# Editing a minibinder against 4-hydroxy-4-methyl-2-oxoglutarate aldolase

The target is bacterial 4-hydroxy-4-methyl-2-oxoglutarate aldolase.

Target sequence: MYNFSVPDICDEFSDIQIGDLFLNSYGSKNKFFGQIHTAKCEHSNSIVKELVNEHGEGKVLLIEHAGSELCSMVGDQIAQKAYENKWNGILTNGCIRDVEIIQNIDMGVYAQNTYPKKTDKSVGIGKKDVPIKLGSVEINPGDWIYIDSNGWIISKKKLEL

Starting binder: MLKEKYNYGSVYLEDKEGNEYWAKFESKDKPTVYLLNGDGKELLSIEVDEDYLTKEEILEYSKEVLKEKGLSIEDFKIIFNTTEPVYIED

Predicted structure:
Amino acid sequence: MYNFSVPDICDEFSDIQIGDLFLNSYGSKNKFFGQIHTAKCEHSNSIVKELVNEHGEGKVLLIEHAGSELCSMVGDQIAQKAYENKWNGILTNGCIRDVEIIQNIDMGVYAQNTYPKKTDKSVGIGKKDVPIKLGSVEINPGDWIYIDSNGWIISKKKLEL
Amino acid sequence: MLKEKYNYGSVYLEDKEGNEYWAKFESKDKPTVYLLNGDGKELLSIEVDEDYLTKEEILEYSKEVLKEKGLSIEDFKIIFNTTEPVYIED
Repeated sequence: MYNFSVPDICDEFSDIQIGDLFLNSYGSKNKFFGQIHTAKCEHSNSIVKELVNEHGEGKVLLIEHAGSELCSMVGDQIAQKAYENKWNGILTNGCIRDVEIIQNIDMGVYAQNTYPKKTDKSVGIGKKDVPIKLGSVEINPGDWIYIDSNGWIISKKKLEL
Repeated sequence: MLKEKYNYGSVYLEDKEGNEYWAKFESKDKPTVYLLNGDGKELLSIEVDEDYLTKEEILEYSKEVLKEKGLSIEDFKIIFNTTEPVYIED
């Protein structure tokens, strides 16, 4: 359905940020775009669970794992709930788990790597709708992401393609 | 003195059996504190008079909505989730 190419966007548009964090595709969709909602998690991913319970049609959830303790930000239940609530995708600099299940969910899921242990939801602070940083790219709620197998870009405006 | 206040804040709650709840303050249309179950379904809500609340105020309203359902905050694991704060003169 989508007719864009991230390389073509990079060739044609100069008012964009290009993602410098290498991400792997784990969901069944590797190309999508949408208006960004943000989460920033030092440890607990309870804010991510809260967000995916909300209607997300047309939106992409970007999760900054800001803490240093290895854990998974997203598992099969979160990904499934996001799909049920019509989120176009989830993207994180953190880790995920249950990848054999997630690969069959008809949604986009990008992450830096896998890790089998979930967060301790009773510890740390989560934030939503705040600026986040993925790699060197600073991202504000309401920005737009375009992503495919070649990489990802951030735009302050929906691109006219 | 400026106080740190929020137009959104939620308290994540998990009981000993693993049941999950959120007590959520949100001031979109009308400032309201909600109690939600683990699927995000509203169990009850109360309107409040202020568009911005401190963390302590959000926690106190969270106790109130739990009490209305016969639940006690002492029985839960608790974490506080926020948005970007504002700083408002008291």

All structures and outcomes here are computed, so experiments might tell a different story.

## Round 1: p.Tyr12Arg and p.Asp39Glu

Binder Tyr12, on strand 2, lay against target Ser46 and Lys121, while binder loop residue Asp39 formed a salt bridge with target Lys81. Predicted binding was greatly reduced. The variant could not be placed reliably; arginine may be unwelcome beside a target lysine.

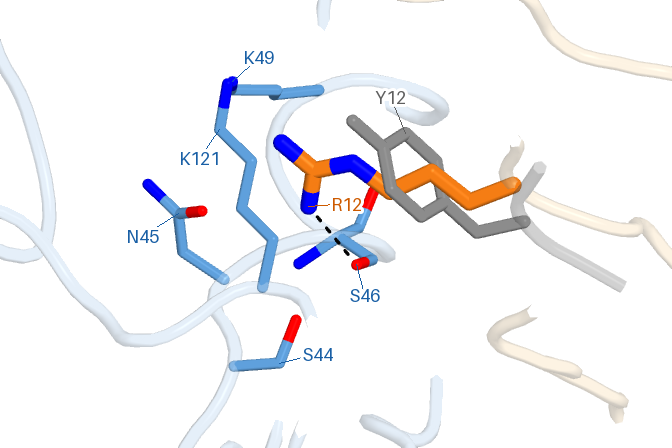
The p.Tyr12Arg edit near target Ser46 and Lys121, with the old side chain gray, the new one orange and target residues blue. Only one of the repeated predictions is pictured each time, with dashes for its possible hydrogen bonds; only those that persist from model to model count as bonds in the text.

## Round 2: p.Gly38His and p.Thr83Glu

In the binder's loops, the Gly38 backbone hydrogen-bonded to target Asn53, and Thr83 touched target Lys128. The variant ranked far worse, with an uncertain pose. Histidine may not tolerate a backbone shape open to glycine, though either edit could be responsible.

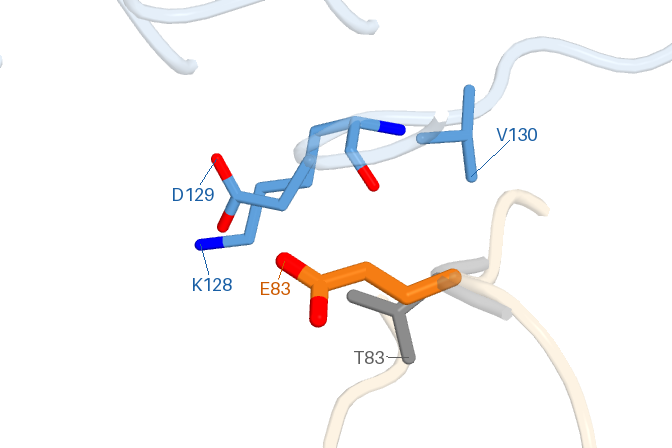
The p.Thr83Glu edit, overlaid on the earlier pose near target Lys128 and Val130.

## Round 3: p.Trp22Asn and p.Thr83Trp

Binder Trp22, on strand 3, covered target Lys49 and Glu50 and hydrogen-bonded to the latter; binder Thr83 met target Lys128. Predicted affinity was much lower, and no dependable pose emerged. Asparagine probably could not replace the ring's broad surface.

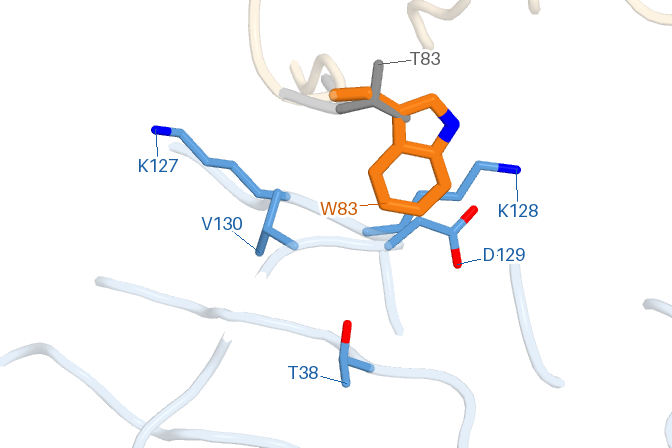
The p.Thr83Trp edit, overlaid on the earlier pose near target Lys128 and Val130.

## Round 4: p.Tyr8Trp and p.Lys41Glu

Binder Tyr8, on strand 2, hydrogen-bonded to target Glu50 and rested against target Lys128. Binder loop residue Lys41 had no lasting target contact. This pair ranked far better and became the best design so far.

Trp8 gave up the hydrogen bond but spread across target Ile47, Glu50 and Lys128, plausibly burying more nonpolar surface. Glu41 stayed off the target, although its charge may also have contributed.

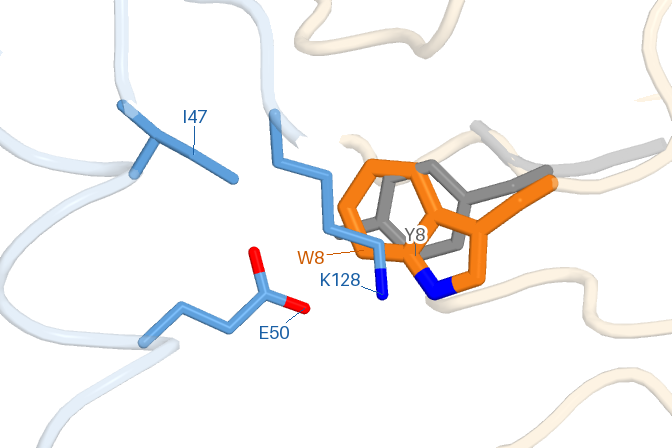
The p.Tyr8Trp edit beside target Ile47, Glu50 and Lys128.

## Round 5: p.Lys77Arg and p.Asn81Gln

On binder strand 6, Lys77 touched target Ser122, while Asn81 nestled against target Ile47 and Gly126, hydrogen-bonding to Ser46 and the Gly126 backbone. Predicted binding was essentially unchanged, and neither edit was kept.

Arg77 only grazed target Lys121 and Ser122. Gln81 retained the Ser46 bond and traded the Gly126 bond for bonds to Glu50 and the Ile47 backbone, suggesting that a longer amide also fits.

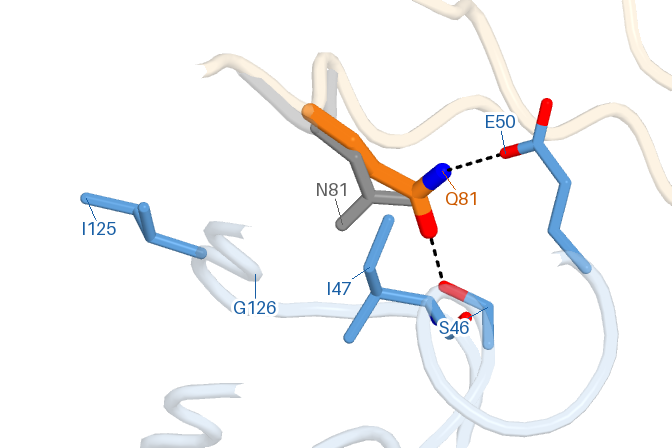
The p.Asn81Gln edit among target Ser46, Ile47, Glu50 and Gly126.

## Round 6: p.Glu20Thr and p.Trp22Tyr

On binder strand 3, Glu20 formed a salt bridge with target Lys49, and Trp22 lay over Lys49 and Glu50. The edits were predicted to destabilize the complex severely.

The binder shifted, leaving Thr20 without a steady partner and Tyr22 against target Pro131 and Pro141. Losing the charge pair may have loosened its hold on the target helix.

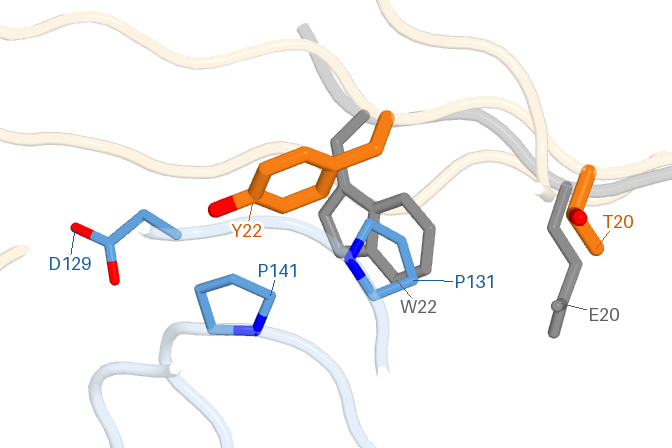
The p.Trp22Tyr and p.Glu20Thr edits, with the old binder overlaid on the new pose near target Pro131 and Pro141.

## Round 7: p.Trp8Ile and p.Asn81Ser

Binder Trp8 and Asn81 both touched target Ile47, and Asn81 also bonded to target Ser46 and Gly126. The result was expected to be a much weaker binder. Its placement was unresolved, perhaps because the smaller side chains left the space around Ile47 underfilled.

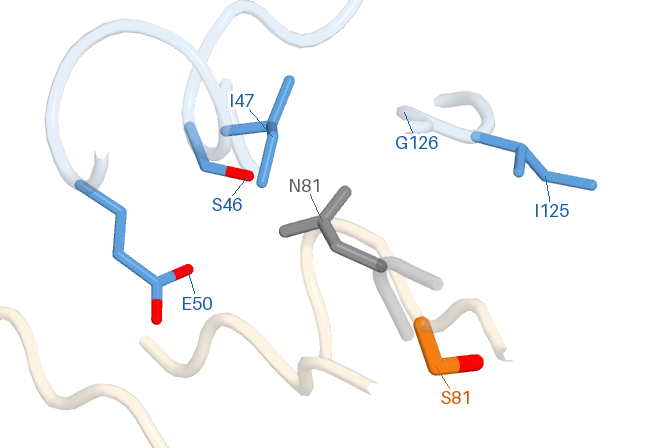
The p.Asn81Ser edit, overlaid on the earlier pose near target Ser46, Ile47 and Gly126.

## Round 8: p.Trp8Glu and p.Tyr12Glu

Binder Trp8 spanned target Ile47, Glu50 and Lys128, while binder Tyr12 met target Ser46 and Lys121. Predicted affinity fell sharply, with no trustworthy pose. The edits removed aromatic surface, and Glu8 might also repel target Glu50.

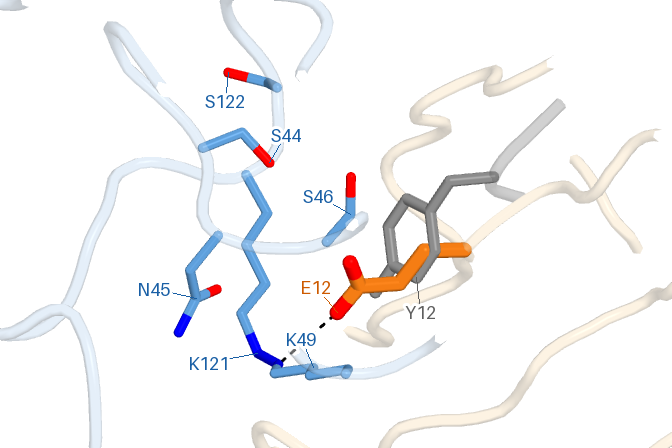
The p.Tyr12Glu edit near target Ser46, Lys49 and Lys121.

## Round 9: p.Ser10Tyr and p.Tyr12Arg

On binder strand 2, Ser10 hydrogen-bonded to target Glu50, and Tyr12 leaned on target Ser46 and Lys121. The variant ranked far worse and could not be docked with confidence. Tyr10 may crowd the interface, but Arg12, shared with round 1, is also suspect.

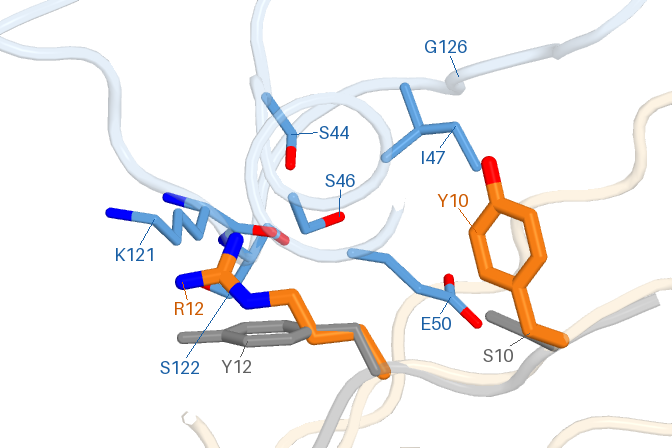
The p.Ser10Tyr and p.Tyr12Arg edits, overlaid on the earlier pose near target Ser46, Glu50 and Lys121.

## Round 10: p.Trp8Tyr and p.Asn81Leu

Binder Trp8 reached target Ile47, Glu50 and Lys128; binder Asn81 bonded to target Ser46 and Gly126. Predicted binding was strongly reduced.

Tyr8 regained its Glu50 hydrogen bond but lost Ile47. Leu81 still filled the space by target Ser46, Ile47 and Gly126, yet its side chain cannot hydrogen-bond, which probably left polar groups unsatisfied.

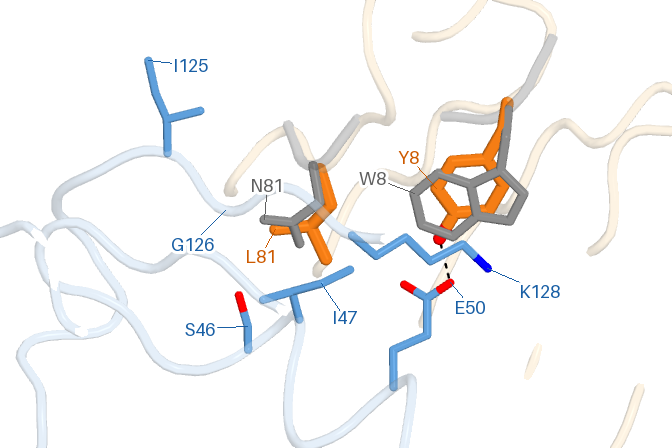
The p.Asn81Leu and p.Trp8Tyr edits among target Ser46, Ile47, Glu50 and Gly126.

## Round 11: p.Trp22Phe and p.Asp29Gly

Binder Trp22 covered target Lys49 and Glu50, bonding to the latter, whereas binder loop residue Asp29 had no steady partner on the target. Predicted affinity was higher, making this the best design so far.

Phe22 kept the packing without the hydrogen bond, so ring surface seems to matter more; Gly29 made no lasting contact. Binder Ile79 gained target Ser44, and binder Glu84 formed a salt bridge with target Lys127. Meanwhile, binder Tyr12 lost target Lys121, and binder Lys24 lost its bridge to target Glu54. Neither edit can be credited alone.

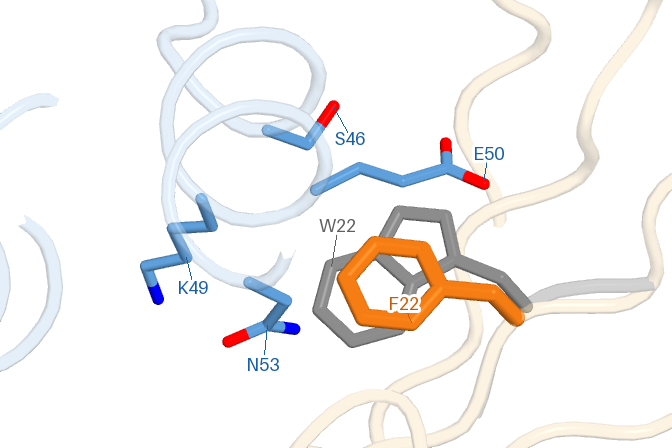
The p.Trp22Phe edit beside target Lys49 and Glu50.

## Round 12: p.Phe22Asp and p.Glu84Ile

Binder Phe22 rested on target Lys49 and Glu50, while binder loop residue Glu84 paired with target Lys127 and touched Val130. The variant ranked much worse, and its pose was unreliable. Likely costs were the missing ring, an acid near Glu50 and the lost charge pair.

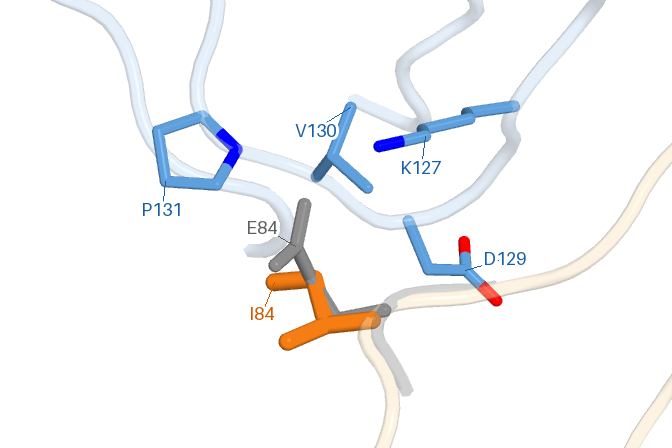
The p.Glu84Ile edit, overlaid on the earlier pose near target Lys127 and Val130.

## Round 13: p.Trp8Tyr and p.Ile79Ser

Binder Trp8 touched target Ile47, Glu50 and Lys128; Ile79, on binder strand 6, sat against target Ser44, Val123 and Gly124. Predicted binding was about the same, so the edits were dropped.

Tyr8 again exchanged Ile47 for a Glu50 hydrogen bond. Ser79 bonded to target Ser46 and the Lys121 backbone, and the binder's Tyr12 and Lys24 recovered their earlier contacts. These gains may have offset lost packing. Tyrosine's tolerance here also points toward Leu81 as the larger problem in round 10.

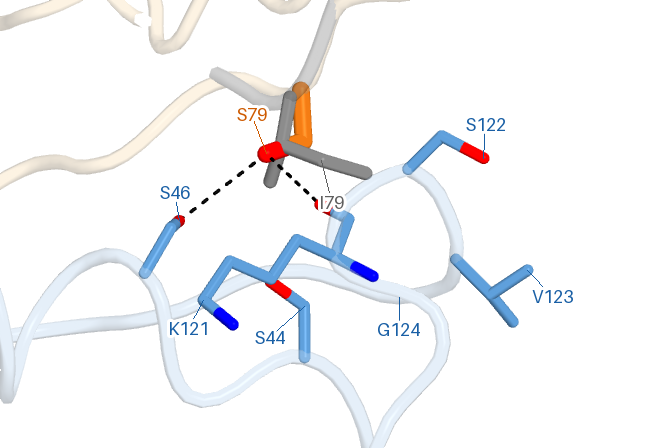
The p.Ile79Ser edit near target Ser46, Lys121 and Ser122.

## Round 14: p.Phe22Lys and p.Asn81Ile

Binder Phe22 covered target Lys49 and Glu50, and binder Asn81 bonded to target Ser46 and Gly126. A far weaker binder was expected, with no clear placement. Lys22 might repel Lys49, and Ile81, like leucine, lacks a polar side chain.

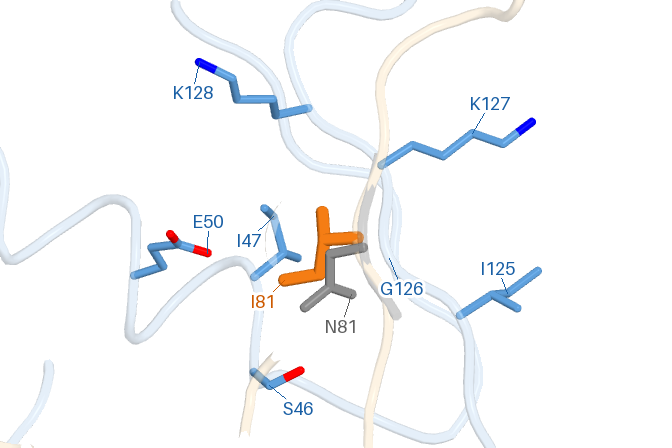
The p.Asn81Ile edit, overlaid on the earlier pose near target Ser46, Ile47 and Gly126.

## Round 15: p.Ser10Asn and p.Tyr12Glu

Binder Ser10 bonded to target Glu50, and binder Tyr12 lay against target Ser46. Predicted affinity dropped steeply, leaving the pose in doubt. Both charges had now fared badly at position 12, suggesting a need for the ring, though always alongside another edit.

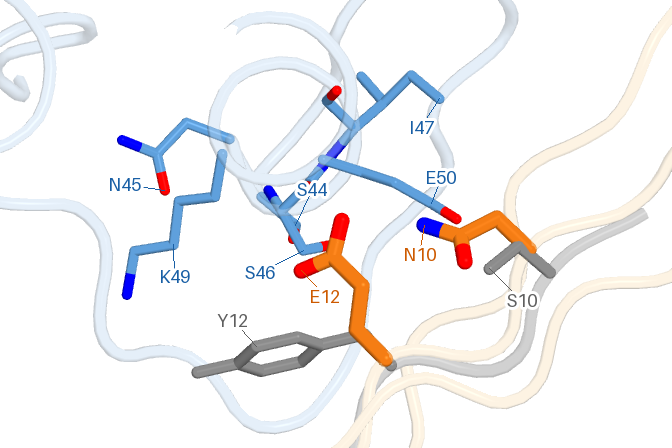
The p.Tyr12Glu and p.Ser10Asn edits, overlaid on the earlier pose near target Ser46 and Glu50.

## Round 16: p.Trp8Phe and p.Glu20Arg

Binder Trp8 spanned target Ile47, Glu50 and Lys128, while binder Glu20 paired with target Lys49. The edits were predicted to destabilize the complex greatly, and no credible pose was found. Arg20 probably turned attraction into repulsion; Phe8 offered neither tryptophan's breadth nor tyrosine's hydroxyl.

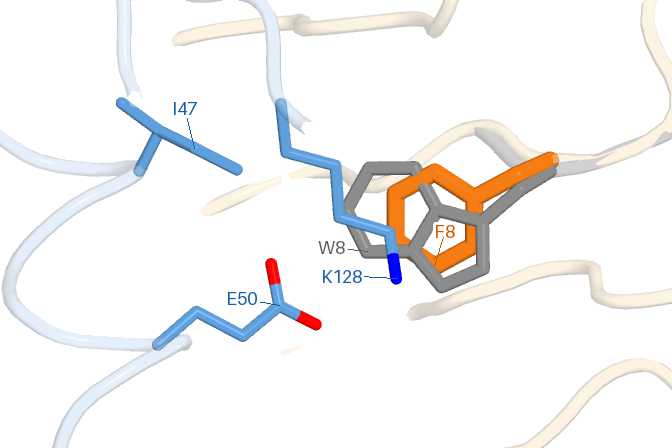
The p.Trp8Phe edit, overlaid on the earlier pose near target Ile47, Glu50 and Lys128.

## Round 17: p.Phe22Trp and p.Leu36Ala

Binder Phe22 rested on target Lys49 and Glu50, and Leu36, on binder strand 4, only brushed Glu50. The variant ranked far worse.

Trp22 restored its Glu50 hydrogen bond, binder Lys24 gained a bridge to Glu50, and Ala36 lost touch with the target. These contacts do not explain the size of the drop. Since Trp22 served earlier designs, Leu36 may have supported the neighboring side chains.

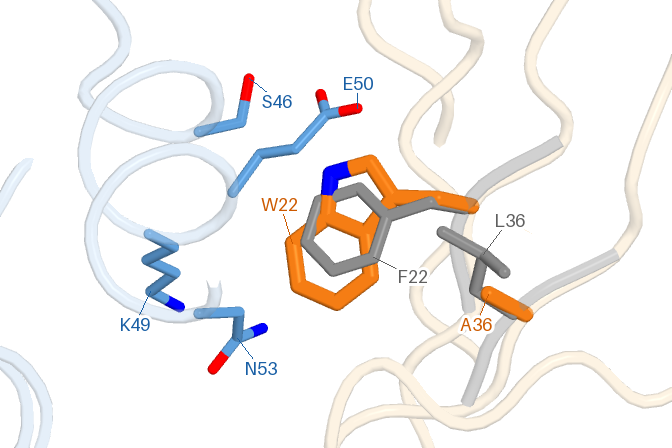
The p.Phe22Trp and p.Leu36Ala edits near target Lys49 and Glu50.

## The final design and what this target wants

The best design overall came from round 11 and carried p.Tyr8Trp, p.Trp22Phe, p.Asp29Gly and p.Lys41Glu. It ranked far better than the start, with a confidently predicted interface.

Final binder: MLKEKYNWGSVYLEDKEGNEYFAKFESKGKPTVYLLNGDGEELLSIEVDEDYLTKEEILEYSKEVLKEKGLSIEDFKIIFNTTEPVYIED

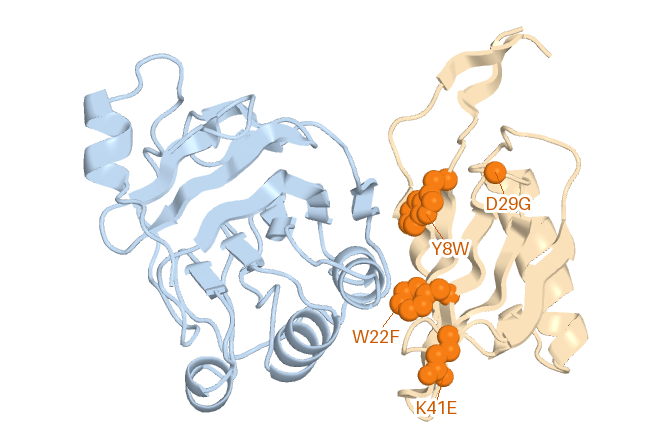
The final complex, with the target pale blue, the binder pale orange and side chains that differ from the start as orange spheres.

The predictions favored aromatic cover for the target helix: binder Trp8 over Ile47 and Glu50, Tyr12 against Ser46, and Phe22 over Lys49 and Glu50. Around these rings, they favored a small hydrogen-bonding residue at binder position 10, an amide at 81, and acids at 20, 39 and 84 facing target Lys49, Lys81 and Lys127. Backbone hydrogen bonds joined binder Thr82 to target Gly126 and Lys128, and binder Gly38 to target Asn53. Binder positions 77 and 79 appeared more forgiving.

Because edits came in pairs, these preferences remain inferences. The predictions argued against replacing the rings with small or charged residues, making position 81 nonpolar, removing the acid at 20, or trimming Leu36.